Engineer: The target is the toxin ParE1/3/4 from Alphaproteobacteria.

Target sequence: MIFRTSPQADDDIAYAYVEGAVRFGVGQAERYQDGLFAAFQILADNPLMARERCELRPPVRLHPYRAHMIVYVEDGPSILIVRVLHGRQDWESALA

Starting nanobody: QVQLQESGGGLVQPGGSLRLSCAASGFIVIIRVMGWFRQAPGKEREFVAASSTKGGETNYADSVKGRFTISTDNAKNTVYLQMNSLNSGDTAVYYCAASHPQGGLGRDEEYWQYWGQGTQVTVSS

Modelled complex:
Amino acid sequence: MIFRTSPQADDDIAYAYVEGAVRFGVGQAERYQDGLFAAFQILADNPLMARERCELRPPVRLHPYRAHMIVYVEDGPSILIVRVLHGRQDWESALA
Amino acid sequence: QVQLQESGGGLVQPGGSLRLSCAASGFIVIIRVMGWFRQAPGKEREFVAASSTKGGETNYADSVKGRFTISTDNAKNTVYLQMNSLNSGDTAVYYCAASHPQGGLGRDEEYWQYWGQGTQVTVSS
Repeated sequence: MIFRTSPQADDDIAYAYVEGAVRFGVGQAERYQDGLFAAFQILADNPLMARERCELRPPVRLHPYRAHMIVYVEDGPSILIVRVLHGRQDWESALA
Repeated sequence: QVQLQESGGGLVQPGGSLRLSCAASGFIVIIRVMGWFRQAPGKEREFVAASSTKGGETNYADSVKGRFTISTDNAKNTVYLQMNSLNSGDTAVYYCAASHPQGGLGRDEEYWQYWGQGTQVTVSS
């Protein structure tokens, strides 16, 4: 099963890389991004592992990855990564 | 956003050579694979070649192995396809593609999220 990313998720992923590279160096930013993409693949292979949060509008599924929260939905035979938000405060605000 | 722009297509005689280029721009730090597909008139789009942007891994369709070479220039965020010993079966629109690291250097176009507009290659006697 595959994953795709929304345009906003692409921005989030790129920003996380740049912030990580500035703070911790390119090597650590690359390892962090490798792990993030691996997490996307796990979610694509197990799309229902996170419960759907129907209290959010629109309903989405949430999966933590280190300092970020992966926001995704099912999208036919695949998943769509909607956002990759830093910290609990960021995703609660972005999804309100 | 990621944008891909192909160049280098044209008309060539059988046995000749062409080199295609594809330049990536935008959020390129999220791209881990680049490759080429082609579509001949009346046919489905088919895989040609792929390369990792790091690590130097490559994959080729059997029909082009030994004749085509994919390479990358990371300083220019560009992938190249050197096409040698061209024949009429190579006539097609060639598309550059890029994606996240899913499906490895996979042959299925569904694994490729970003696409160029295509460049025409015509091999005519």

All structures and changes in binding here are computed predictions, not measurements.

The first round is V29K+P101F, numbering sequentially along the chain. What happens?

Analyst: The pair is predicted to impair binding greatly. The nanobody's Val29, in CDR1, rests against the target's Ala14 and Tyr17, while Pro101, in CDR3, meets the target's Phe37. The variant has no reliable placement. Added charge or bulk may disturb these nonpolar contacts.

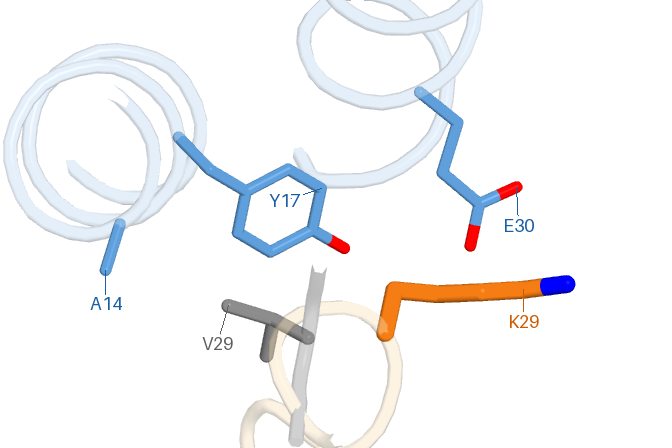
V29K near the target's Ala14, Tyr17 and Glu30, with the old side chain gray, the new one orange and target residues blue. In every panel, a dashed line is a polar contact in that particular model; the text follows the consensus of the predictions, so the two can differ.

Engineer: What about E110D+Y114F, both in CDR3?

Analyst: Predicted binding is essentially unchanged. The shorter Asp110 only grazes the target's Ile2 and loses the backbone hydrogen bond to its Arg4. Phe114, lacking tyrosine's hydroxyl, leans on the target's Asp10 instead of hydrogen bonding to it. The starting sequence remains the working design.

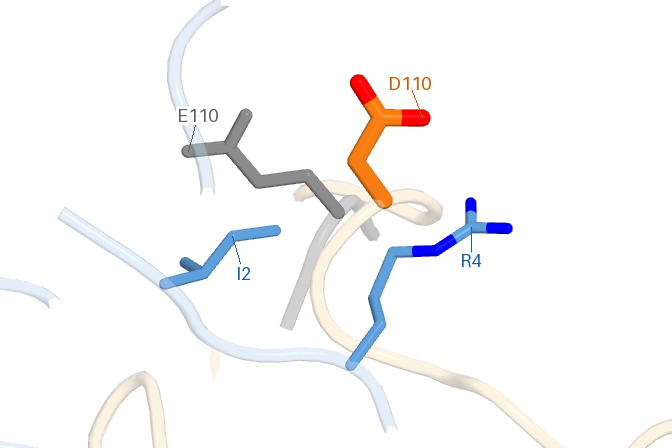
E110D beside the target's Ile2 and Arg4.

Engineer: And H100F+Q102I in the same loop?

Analyst: That is a large predicted loss. His100 lies against the target's Phe3, Thr5 and Phe37 and hydrogen bonds to Thr5, while Gln102 bonds to the Phe3 backbone. Neither new side chain can hydrogen bond, which may be why no dependable pose emerges.

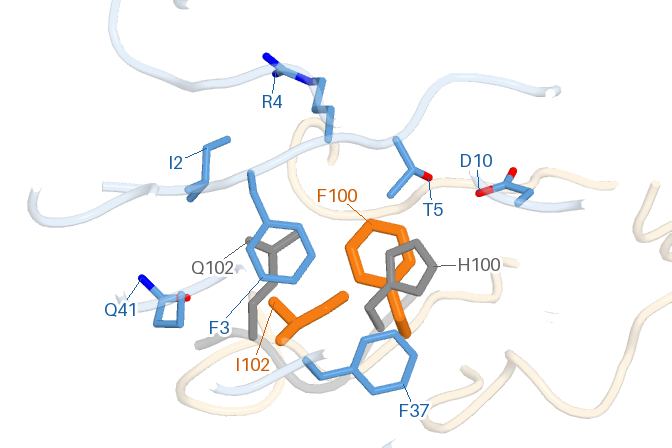
H100F+Q102I among the target's Ile2, Phe3, Arg4, Thr5, Asp10, Phe37 and Gln41.

Engineer: How does I30R+E110F fare?

Analyst: It is far inferior by the score. Ile30, in CDR1, nestles against the target's Asp10, Ile13 and Ala14. Arg30 reaches instead to Phe37 and forms a salt bridge with Asp34, while the nanobody's Val29 loses Ala14 and Tyr17. Phe110 keeps the old contacts and adds the target's Pro77. I suspect arginine is too long and displaces CDR1.

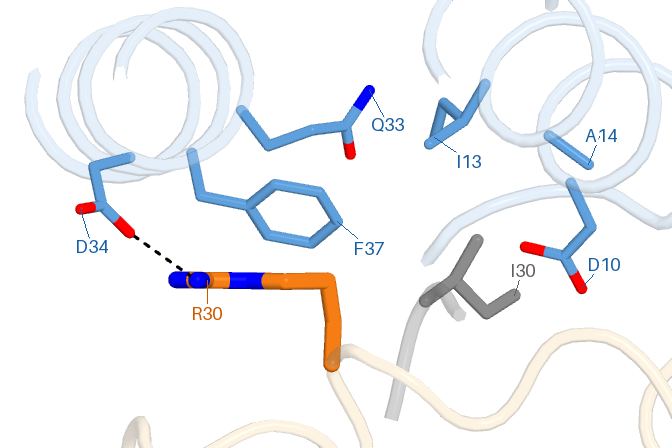
I30R with the target's Asp10, Ile13, Ala14, Gln33, Asp34 and Phe37.

Engineer: What does F27I+I30E do in CDR1?

Analyst: It is predicted to impair binding severely, leaving no credible complex. Phe27 had covered the target's Asp10, Asp11 and Ala14. Glu30 would bring a negative charge near Asp10, so repulsion is plausible, though the loss of the ring could also matter.

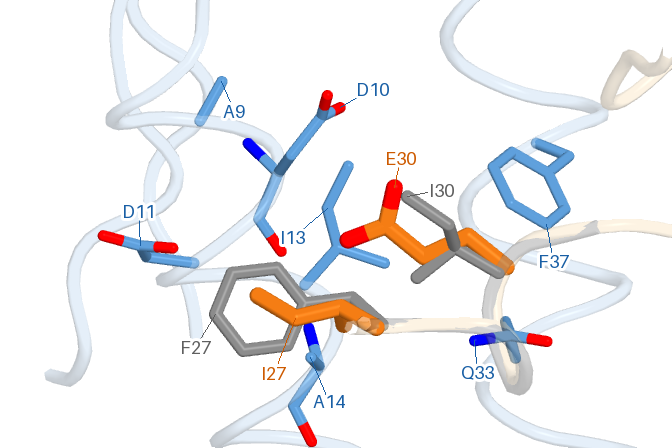
F27I+I30E laid onto the earlier design's pose, with the target's Ala9, Asp10, Asp11, Ile13, Ala14, Gln33 and Phe37.

Engineer: And I30V+Y114V?

Analyst: A large predicted loss, with the pose uncertain. Val30 offers less surface to the target's Ile13 and Ala14, and Val114 has neither ring nor hydroxyl for its Asp10. Either could be responsible.

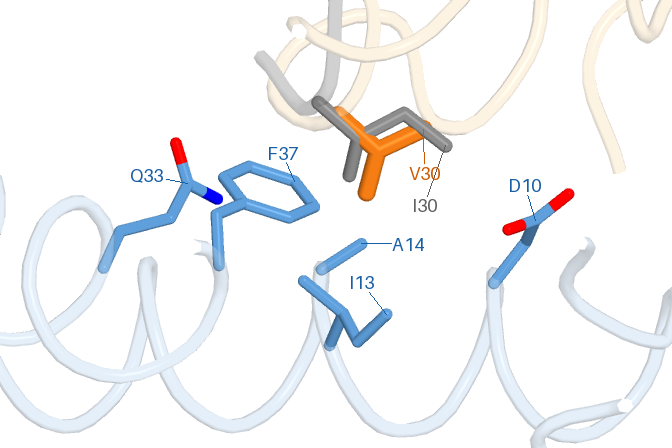
I30V near the target's Asp10, Ile13, Ala14, Gln33 and Phe37.

Engineer: Next is R32Q+E110W.

Analyst: By the score it is much inferior, and it cannot be placed reliably. Arg32, in CDR1, forms a salt bridge with the target's Asp34, hydrogen bonds to Gln33 and lies against Phe37. Neutral glutamine cannot keep that bridge, although a bulky Trp110 beside the target's Ile2 may share the blame.

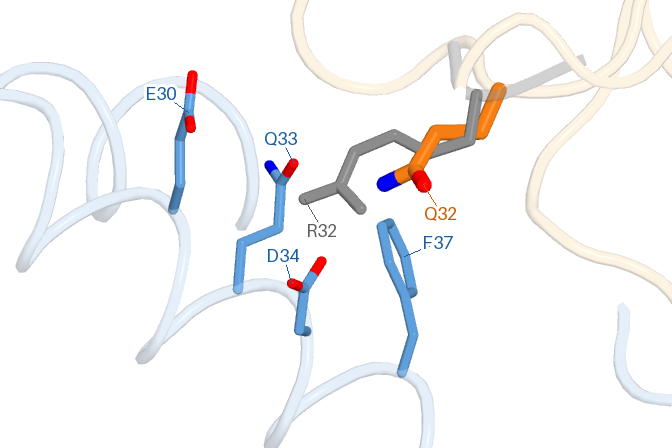
R32Q facing the target's Glu30, Gln33, Asp34 and Phe37.

Engineer: What comes of I30R+Q113D?

Analyst: Predicted binding falls sharply, and no trustworthy pose remains. Gln113, in CDR3, rests on the target's Arg4 and hydrogen bonds to both the backbone and side chain of Thr5. Aspartate is shorter and lacks the amide donor. Arg30 also appeared in an earlier loss, so both are suspects.

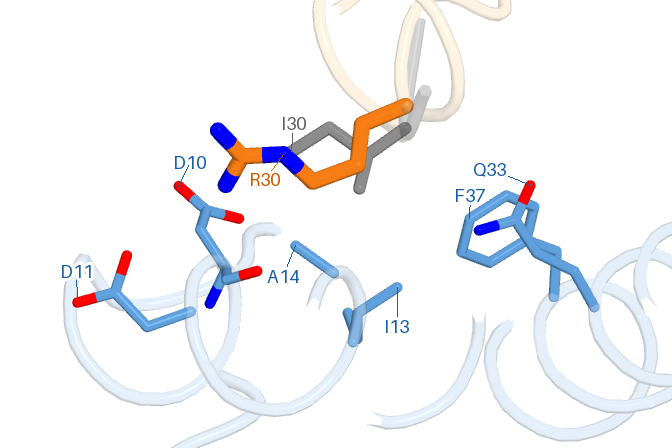
I30R with the target's Asp10, Asp11, Ile13, Ala14, Gln33 and Phe37.

Engineer: How about Y111R+Y114R in CDR3?

Analyst: The pair is inferior by the score. Arg111 still touches the target's Ile2, as tyrosine did, and Arg114 turns a hydrogen bond with the target's Asp10 into a salt bridge. These contacts do not explain the loss.

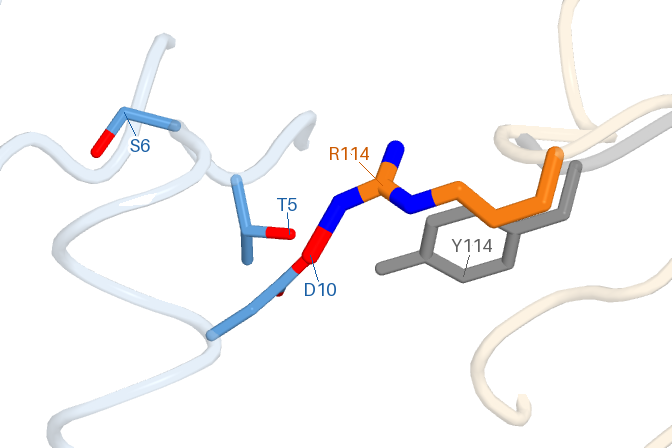
Y114R beside the target's Thr5, Ser6 and Asp10.

Engineer: What about I30N+K54R?

Analyst: This is predicted to improve binding, and becomes the working design. Asn30 stays against the target's Ile13 and Ala14 while adding hydrogen bonds to Gln33 and the Asp10 backbone. Arg54, in CDR2, keeps lysine's salt bridge to the target's Glu30 and also lies along it.

Elsewhere in the nanobody, Arg32 gains a bridge to Glu30 and Tyr114 a bond to Thr5, while Val29 loses its backbone bond to Gln33. A compact amide seems to suit the partly polar site around Asn30, but neither substitution is isolated.

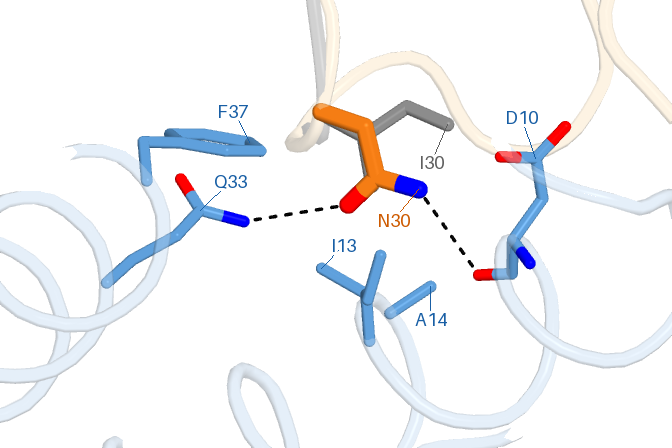
I30N among the target's Asp10, Ile13, Ala14, Gln33 and Phe37.

Engineer: On that design, what does Y111D+Y114F do?

Analyst: It gives a predicted loss. Asp111 still meets the target's Ile2, but Phe114 gives up the hydrogen bonds to its Thr5 and Asp10 and only brushes the latter. The nanobody's Gln102 and Gln113 also lose their packing against Phe3 and Arg4, respectively, suggesting that CDR3 loosens.

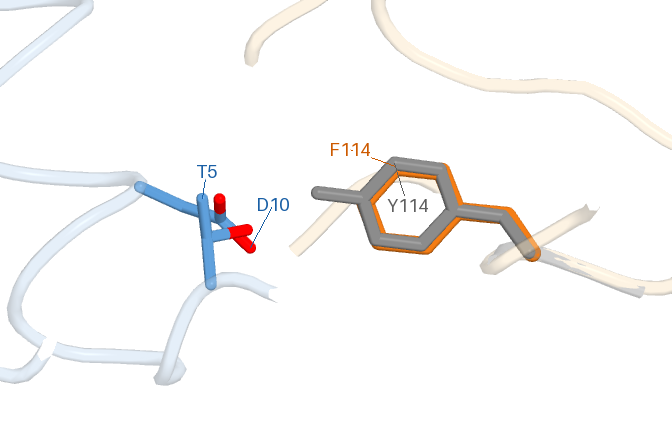
Y114F near the target's Thr5 and Asp10.

Engineer: And F27A+Y114F?

Analyst: That is a large predicted gain, and the new working design. Ala27 keeps only the target's Asp10, dropping Asp11 and Ala14, and Phe114 rests against Asp10 without hydrogen bonding. The nanobody's framework Gln1 now makes backbone hydrogen bonds to the target's Pro7 and Asp11, and Asn30 bonds to the Ala14 backbone.

Removing the ring at 27 may let the nanobody settle closer to this helix. Y114F brought no gain in its earlier pairings, which points toward F27A without proving it.

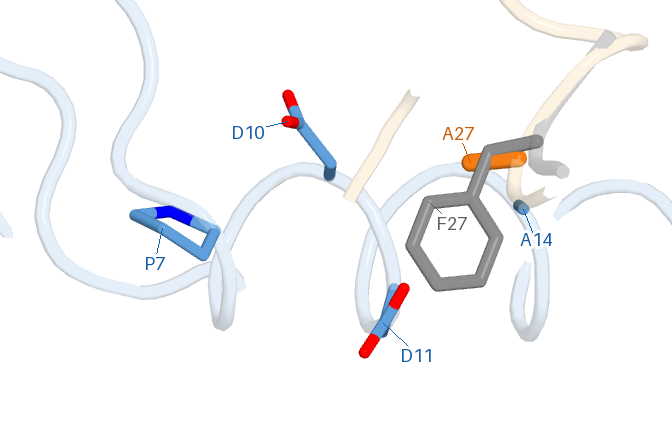
F27A with the target's Pro7, Asp10, Asp11 and Ala14.

Engineer: What happens with R54K+Y111P?

Analyst: It is predicted to impair binding heavily, with no convincing pose. Arg54 had both packed and paired with the target's Glu30, but lysine formed that salt bridge in the starting design too. I therefore suspect Pro111, which removes the ring beside the target's Ile2 and constrains the CDR3 backbone.

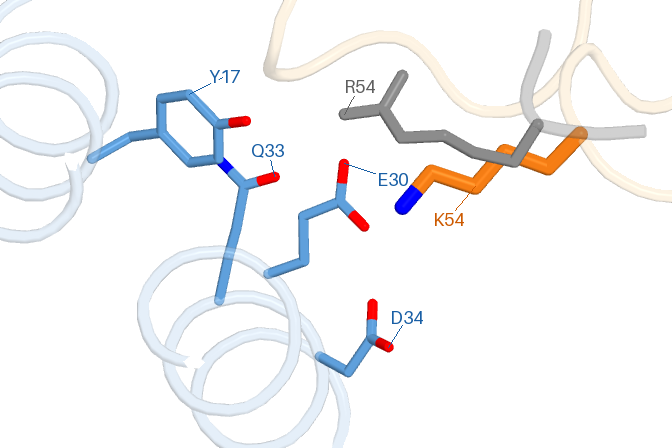
R54K near the target's Tyr17, Glu30, Gln33 and Asp34.

Engineer: And P101L+F114N?

Analyst: Far inferior by the score. Leu101 still meets the target's Phe37, but Asn114 loses Asp10 and finds no lasting partner. The nanobody's Gln1 lets go of Pro7, and Asn30 shifts from Ala14 toward Phe37. Arg54 gains a salt bridge to the target's Asp34, apparently too little to offset the rearrangement.

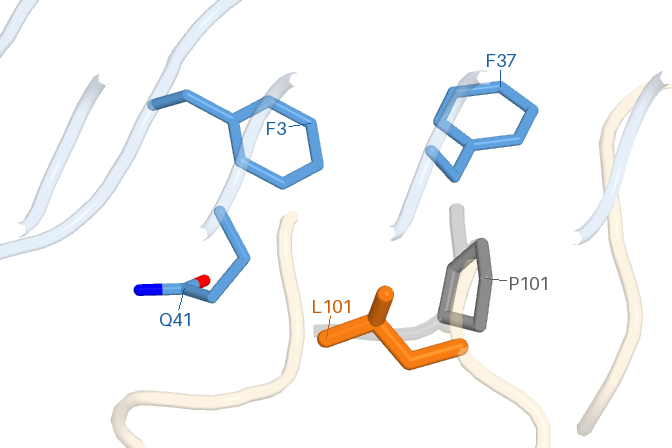
P101L beside the target's Phe3, Phe37 and Gln41.

Engineer: How does R54Y+F114H compare?

Analyst: It is a predicted loss. Uncharged Tyr54 has no stable contact with the target, and His114 only skims its Thr5 and Asp10. The nanobody's Arg32 loses Glu30 and Phe37, while His100 trades Phe3 for Asp34. Losing both salt bridges to the target's Glu30 probably contributes.

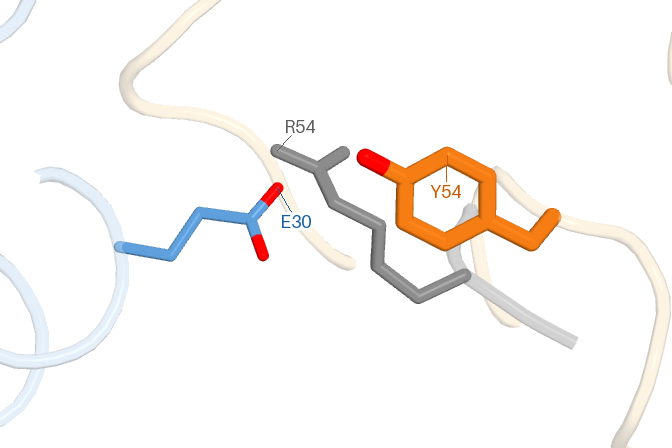
R54Y and the target's Glu30, with the old binder laid onto the new pose.

Engineer: What about A27F+Q113D?

Analyst: Binding is predicted to be greatly impaired, and the placement is unreliable. The ring returns to where Ala27 touched the target's Asp10, and Gln113's amide is taken away from its Thr5. Earlier designs held a pose with Phe27, whereas neither Asp113 variant does, which casts suspicion on the aspartate.

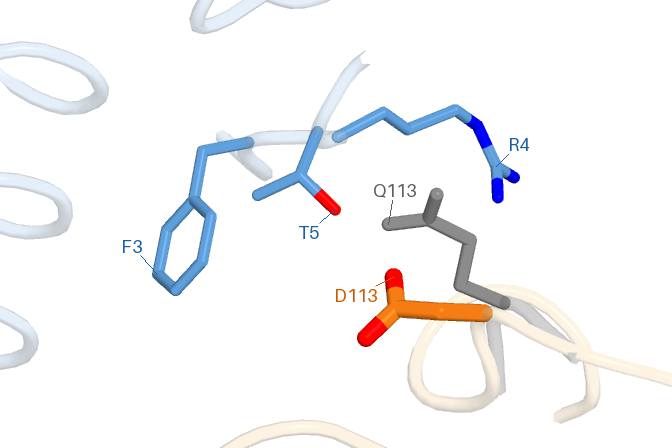
Q113D laid onto the earlier design's pose, with the target's Phe3, Arg4 and Thr5.

Engineer: And A27P+P101V?

Analyst: The variant is inferior by the score. Pro27 and Val101 keep the contacts with the target's Asp10 and Phe37, respectively. However, the nanobody's Gln1 loses its bonds to Pro7 and Asp11, and Asn30 its bond to Ala14. Moving prolines in and out may reshape the loops.

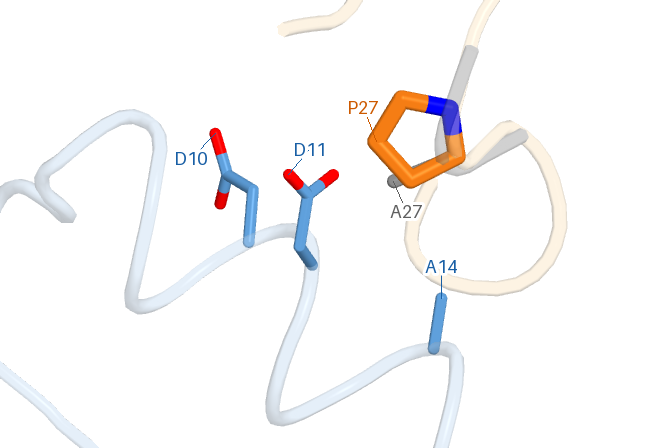
A27P near the target's Asp10, Asp11 and Ala14.

Engineer: Which design comes out best overall?

Analyst: The one carrying F27A+I30N+K54R+Y114F. It is far superior to the start by the score, with a confidently modelled interface.

Final sequence: QVQLQESGGGLVQPGGSLRLSCAASGAIVNIRVMGWFRQAPGKEREFVAASSTRGGETNYADSVKGRFTISTDNAKNTVYLQMNSLNSGDTAVYYCAASHPQGGLGRDEEYWQFWGQGTQVTVSS

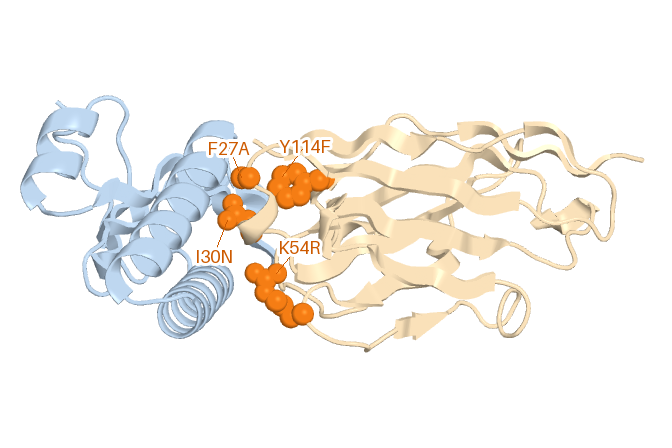
The whole final complex, with the target pale blue, the binder pale orange and side chains that differ from the start as orange spheres.

Engineer: So what does this target want from a binder?

Analyst: Along the target's helix from Pro7 to Tyr17, the predictions favor a close fit: small Ala27, nonpolar Val29 and a compact amide in Asn30, with Gln1 free to make backbone hydrogen bonds. Opposite the target's acidic Glu30 and Asp34, they favor positive charge, supplied by Arg32 and Arg54.

In CDR3, they favor keeping His100 and Pro101 against the target's Phe37, and the amides of Gln102 and Gln113 for bonding to its strand at Phe3 and Thr5. Glu110's backbone holds the target's Arg4, and aromatic rings at 111 and 114 suit its Ile2 and Asp10.

The predictions disfavor charge at 30, aspartate at 113, uncharged replacements at 32 or 54, replacing Pro101, and proline at 27 or 111. Because substitutions always come in pairs, these individual preferences remain inferences. A new salt bridge is no guarantee of a predicted gain, so check what happens to the neighboring contacts as well.